Q: The target is a HEAT repeat domain-containing protein from Nitrosospira multiformis.

Target sequence: MTSQRKSEGSLNGKGESSQWLIKAADLYRANMVWKLFGTGASGQRLIEGLSSPNENVRTLAGMFLVQSGRKAIPLLEHELENRRNMPLVLTMLGDIGAAESEGKLRRHLDDSDPEAAKAANEALRALLFKQKMDSSANMESQRPPKE

Starting minibinder: MIFFKEKLSKEEKELLFKIYRKEKENFKDAIENPDKYSEEEIEEEALNFLGAREFVLALKGFFPNTTEEEIDEVL

In silico complex, binder last:
Amino acid sequence: MTSQRKSEGSLNGKGESSQWLIKAADLYRANMVWKLFGTGASGQRLIEGLSSPNENVRTLAGMFLVQSGRKAIPLLEHELENRRNMPLVLTMLGDIGAAESEGKLRRHLDDSDPEAAKAANEALRALLFKQKMDSSANMESQRPPKE
Amino acid sequence: MIFFKEKLSKEEKELLFKIYRKEKENFKDAIENPDKYSEEEIEEEALNFLGAREFVLALKGFFPNTTEEEIDEVL
């Protein structure tokens, strides 16, 4: 399915202070598609936001990807394979906290990029802590309620 | 979602409202003229409108000199 190009001329507010709003609006639209349908195109648009020169746009893209949980993991792993945005992506894998990311995080503990190695270490600690907390909560929820 | 500590400028608010109104009008056109659009095109305009609406709502409280009633009227 081919996305049709849209007429964007009337929405183009020229100027540095307004460019991030246009991109943020694009991310909100992509996130709606991503949440509902999980298309590769919508996921890739969120991934592209991670490389934005604007901090608000980078933060927003990261929040949307982390909020989508395990669904984002293949996209983030693809970024690691291509060594794009390594420290940020490793941090996001830790924030998602899914057990299947543990092996990938361990592989990057000795990464040649010291910022990636640091991010992998911190992300692994966060993942293991979340894993411990989830285990405790699951055991308590399985207990029958007291009457 | 809080990524601002300060209110938007007047120009930023007006740009966001312009973006929102454009998406609302695009969606209105699609639902009022269904014979001119495929089902996929109508769905895409619905998602664009909902995304723009979410963005305006996320910035509620950060618009300069704007009441909640004014925002509700825009939405």

All structures and binding effects here come from computation, not experiment.

The first trial combines K18L and E44K. Binder Lys18 grazes target Leu11, while Glu44 has no steady contact. What happens?

A: Predicted binding is weaker, so the starting design remains the parent. The variant has no reliable pose, and the old contacts are too sparse to explain why.

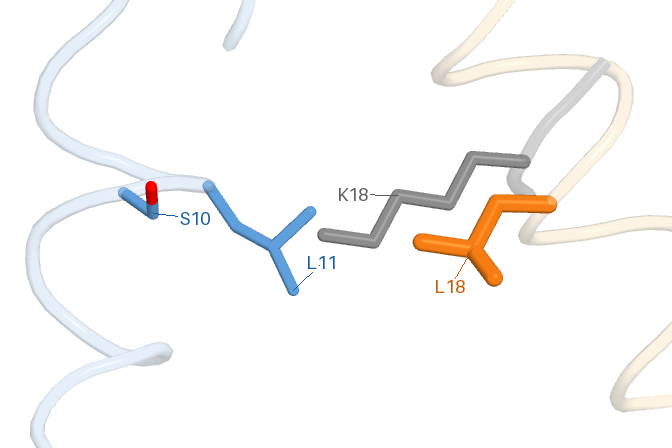
K18L near target Ser10 and Leu11, with the old side chain gray, the new one orange and target residues blue. Each close-up shows one of several predicted models, with close polar atoms joined by dashes; the discussion ignores those that don't recur across predictions.

Q: What about L15N with L50I? Binder Leu15 rests on target Ser18 and Leu21, and Leu50 on target Met32.

A: This is a predicted loss, and both changes are dropped. The complex cannot be modelled confidently. Polar asparagine may suit Leu21 poorly, or isoleucine's branching may disturb the fit at Met32.

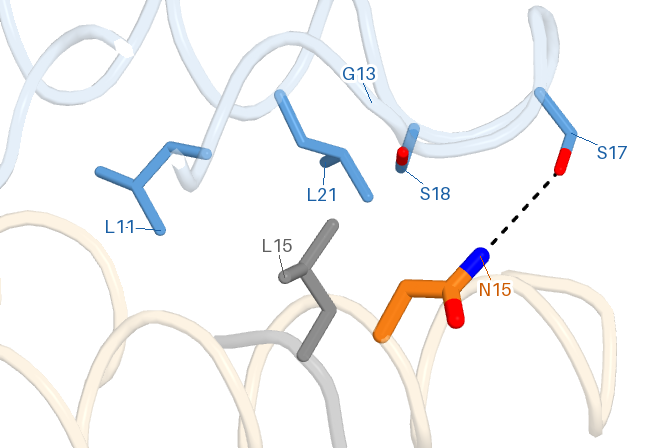
L15N with target Leu11, Ser17, Ser18 and Leu21.

Q: Next come F55M and L59F. Binder Phe55 covers target Leu21, Ala24, Ala25 and Tyr28; Leu59 has no consistent partner.

A: The pair outperforms in silico and becomes the parent. The pose shifts: Met55 keeps those contacts except Leu21, Phe59 reaches target Trp20, and binder Ala58 meets Tyr28. Flexible methionine and an added aromatic contact may fit this hydrophobic face better, though their contributions cannot be separated.

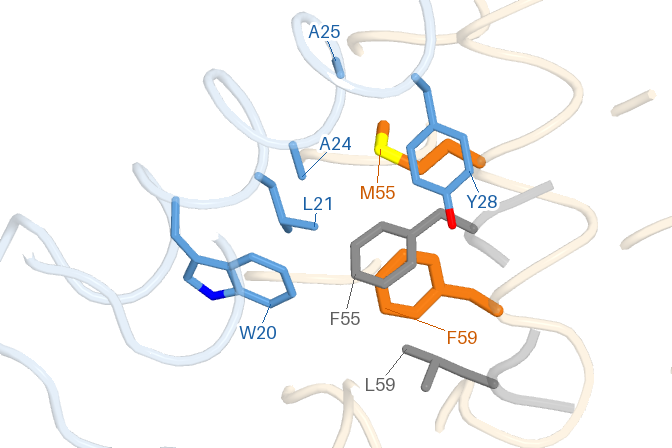
F55M and L59F with target Trp20, Leu21, Ala24, Ala25 and Tyr28.

Q: In this parent, binder Glu44 forms a salt bridge with target Arg29. How does E44L fare?

A: It brings a large predicted loss and is discarded. Leu44 only brushes target Val33, and binder Asn48 loses its hydrogen bond to Arg29. Despite some new contacts elsewhere, leucine seems to offer little in exchange for those polar interactions.

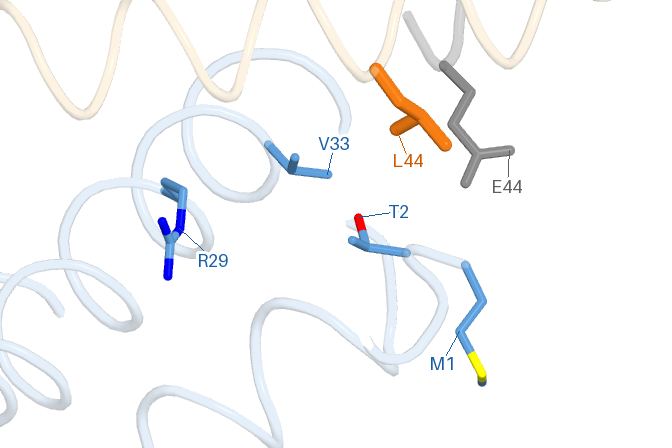
E44L with target Arg29 and Val33.

Q: Binder Phe59 lies against target Trp20. What does F59V do?

A: Predicted binding is much weaker, so Phe59 stays. No dependable pose emerges; valine is probably too short to reach the tryptophan ring.

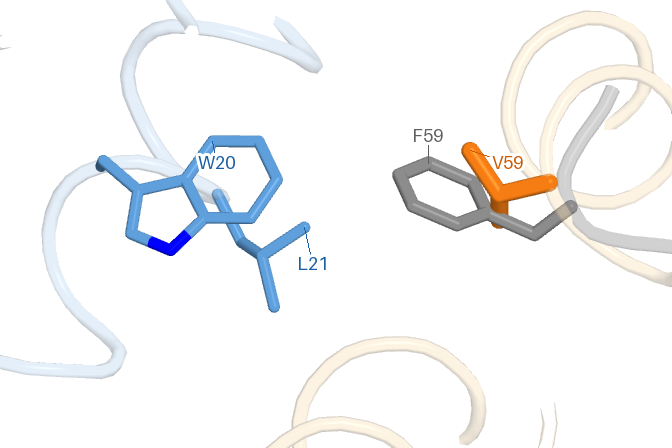
F59V near target Trp20 and Leu21, overlaid on the parent's pose.

Q: And E44I, again replacing the binder glutamate paired with target Arg29?

A: A predicted gain makes this the new parent. The pose shifts and Ile44 meets target Phe37. Binder Ile2, Lys18 and Ile19 gain contacts with target Leu60, Leu11 and Ala25, respectively, while Phe3, Glu12 and Asn48 each lose one. The salt bridge is evidently dispensable, and isoleucine's shape may allow a fit that leucine's does not.

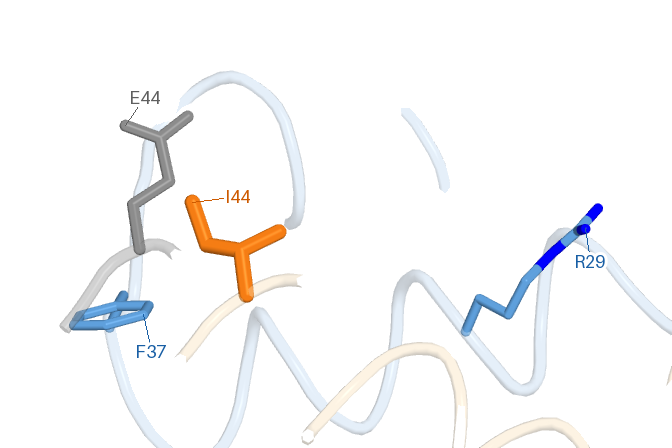
E44I with target Arg29 and Phe37.

Q: The next trial joins K18D and E23D. Binder Lys18 touches target Leu11; Glu23 lies along target Arg29 and forms a salt bridge with it.

A: Predicted binding is stronger, and both changes carry forward. Asp23 keeps the bridge, Asp18 has no steady partner, and binder Leu16 loses its packing on target Leu21. The shorter acid might hold Arg29 with less flexibility, but the contacts do not clearly explain the gain.

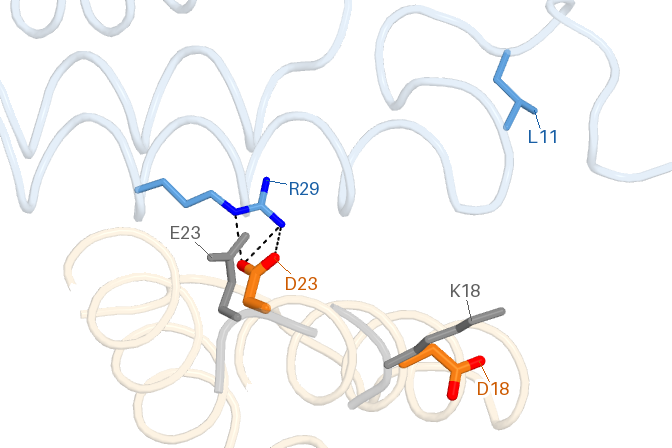
E23D and K18D with target Leu11 and Arg29.

Q: What about A58S with N65D? Binder Ala58 sits against target Tyr28, and Asn65 has no stable contact.

A: The prediction hardly moves, so the parent stands. Ser58 keeps the packing and adds a hydrogen bond to Tyr28, while Asp65 stays unengaged. The new bond may merely replace one with water.

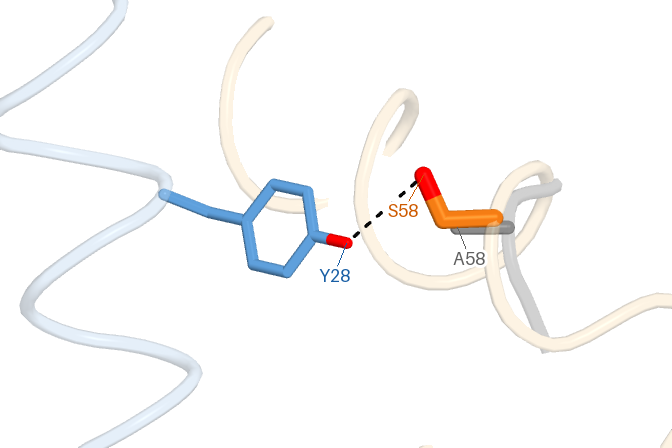
A58S with target Tyr28.

Q: Now L8I and E12H. Binder Leu8 touches target Trp20, while Glu12 hydrogen-bonds to Trp20 and lies against target Leu21.

A: The variant underperforms badly in silico and is set aside. Its placement is uncertain. Either altered branching at position 8 or a ring at position 12 could spoil the fit around Trp20.

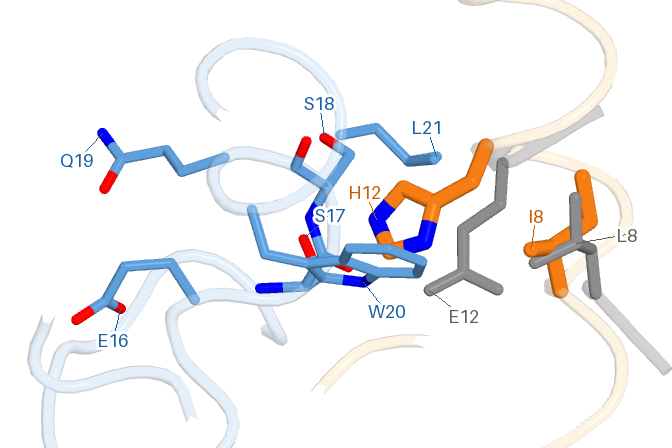
E12H and L8I near target Ser18, Trp20 and Leu21, overlaid on the parent's pose.

Q: How does E12D alone affect that binder glutamate's contacts with target Trp20 and Leu21?

A: Predicted binding is about level, and Glu12 is retained. Asp12 still touches Leu21 but hydrogen-bonds to target Ser18 instead, and binder Phe59 picks up target Tyr28. The particular bond to Trp20 appears replaceable.

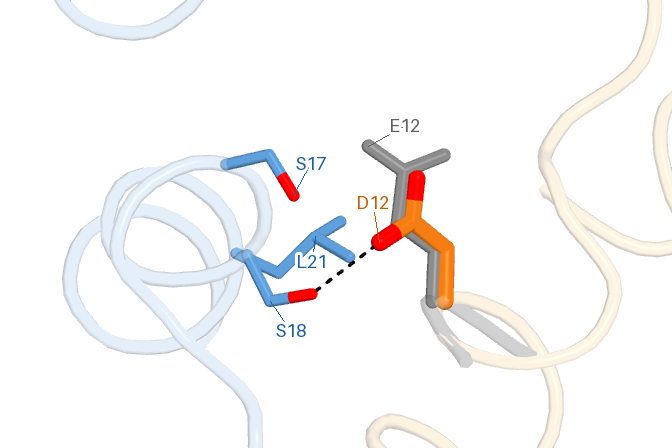
E12D with target Ser17, Ser18 and Leu21, the parent overlaid on the variant's pose.

Q: Consider F3I with N48D. Binder Phe3 rests on target Met63, and Asn48 on target Arg29.

A: There is no appreciable predicted difference, and neither is kept. Ile3 contacts target Asn56 and Leu60 instead, perhaps an even trade. Asp48 still lies against Arg29, but its charge yields no salt bridge.

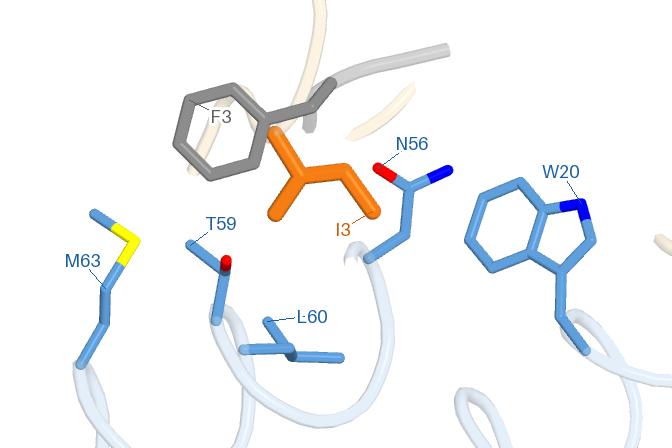
F3I with target Trp20, Asn56, Leu60 and Met63.

Q: What of F4H and L16Y? Binder Phe4 contacts target Trp20 and Asn56, while Leu16 just brushes target Leu21.

A: The predicted loss is large, leaving the parent in place. His4 has no steady contact, Tyr16 presses against Leu21, and binder Met1 meets target Met63. Histidine may be unwelcome here, or tyrosine too bulky; this trial cannot tell which.

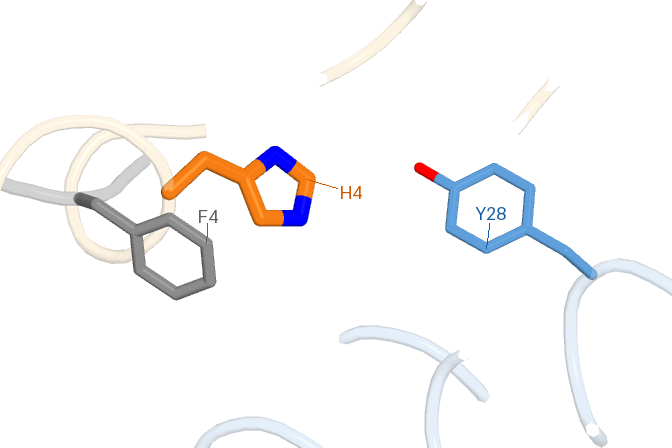
F4H with target Tyr28, the parent overlaid on the variant's pose.

Q: Binder Asp23 forms a salt bridge with target Arg29. What follows from D23S?

A: Predicted binding weakens sharply, so Asp23 stays. Ser23 loses hold of the target. A few contacts appear elsewhere, but binder Leu47, Leu50 and Ala58 part from target Phe37, Met32 and Tyr28, respectively. The charge pair probably helps seat the wider interface.

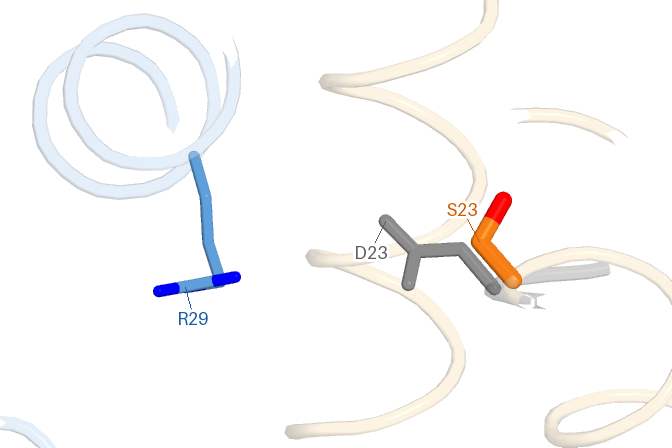
D23S with target Arg29.

Q: Then M1R with E54R? Binder Met1 skims target Met63; Glu54 lies on target Tyr28 and Met32 and forms a salt bridge with Lys35.

A: The variant roughly ties the parent in silico and is not adopted. Arg1 has no steady contact. Arg54 keeps the packing but puts a positive charge near Lys35, suggesting that a long side chain matters more here than its charge.

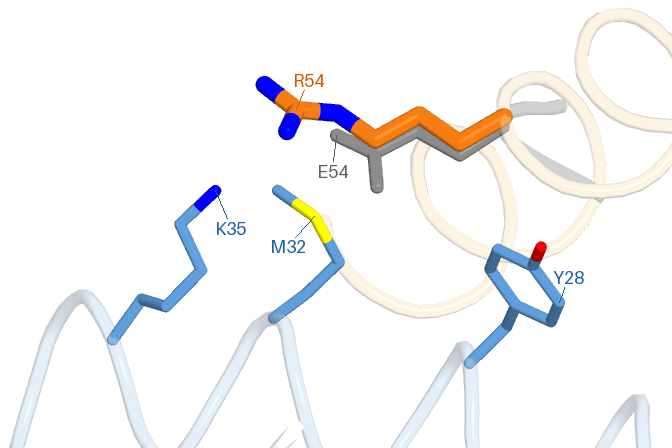
E54R with target Tyr28, Met32 and Lys35.

Q: Binder Met55 nestles against target Ala25 and Tyr28. How does M55D do?

A: It underperforms heavily in silico, and Met55 remains. No convincing pose is found, probably because burying a charge against this hydrophobic patch is costly.

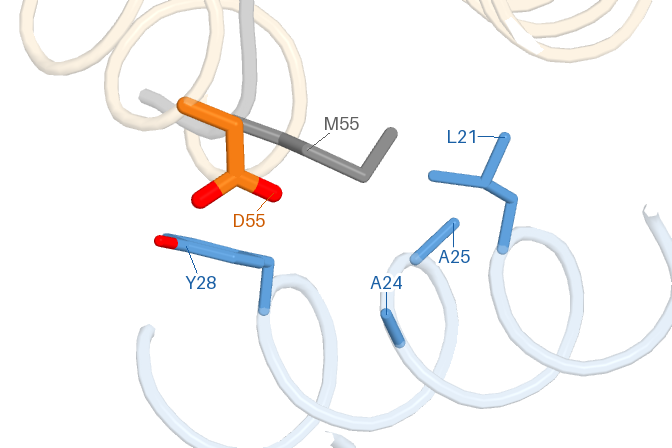
M55D near target Leu21, Ala24, Ala25 and Tyr28, overlaid on the parent's pose.

Q: What does F4S do, replacing the binder ring that touches target Trp20 and Asn56?

A: Predicted binding is essentially unchanged, and the parent stands. Ser4 only grazes Asn56, while binder Ile2 and Leu16 gain contacts with target Met63 and Leu21, perhaps compensating. Losing Phe4's packing is therefore unlikely to explain the F4H and L16Y result by itself.

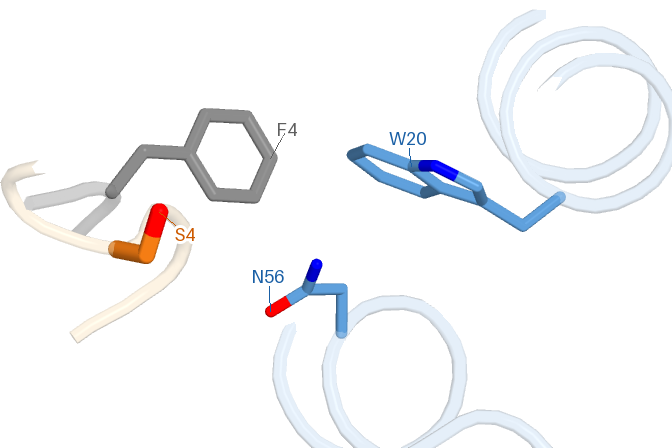
F4S with target Trp20 and Asn56.

Q: Which design is best overall?

A: The one carrying K18D, E23D, E44I, F55M and L59F. Its predicted binding is far stronger than the starting design's, and its interface is modelled confidently.

Final sequence: MIFFKEKLSKEEKELLFDIYRKDKENFKDAIENPDKYSEEEIEIEALNFLGAREMVLAFKGFFPNTTEEEIDEVL

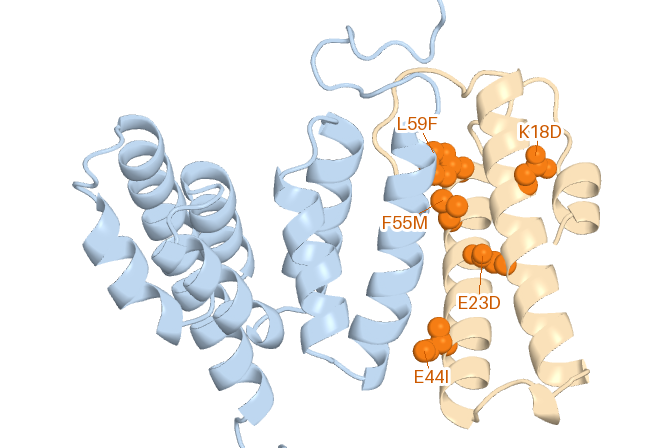
The final complex, with the target pale blue, the binder pale orange and side chains that differ from the start as orange spheres.

Q: What does this target want from a binder?

A: The predictions favor hydrophobic coverage of its helical face, anchored by a charge pair. The binder's second helix supplies Phe59 against target Trp20 and Leu21, Met55 against Ala25 and Tyr28, and Leu47 and Leu50 around Met32. Its first helix adds Leu15 and Ile19 against target Leu21 and Ile22, and an acid at position 23 for Arg29. At binder position 44, isoleucine is favored over glutamate and especially leucine, although its Phe37 contact is not evident in the final model.

Binder positions 3, 4, 48, 54 and 58 tolerate some variation, and position 12 accepts either acid. The predictions argue against a small side chain at 59, a charge at 55, or removing the acid at 23. Changes at binder positions 8, 15, 16 and 50 call for caution, though their predicted losses come only from paired trials.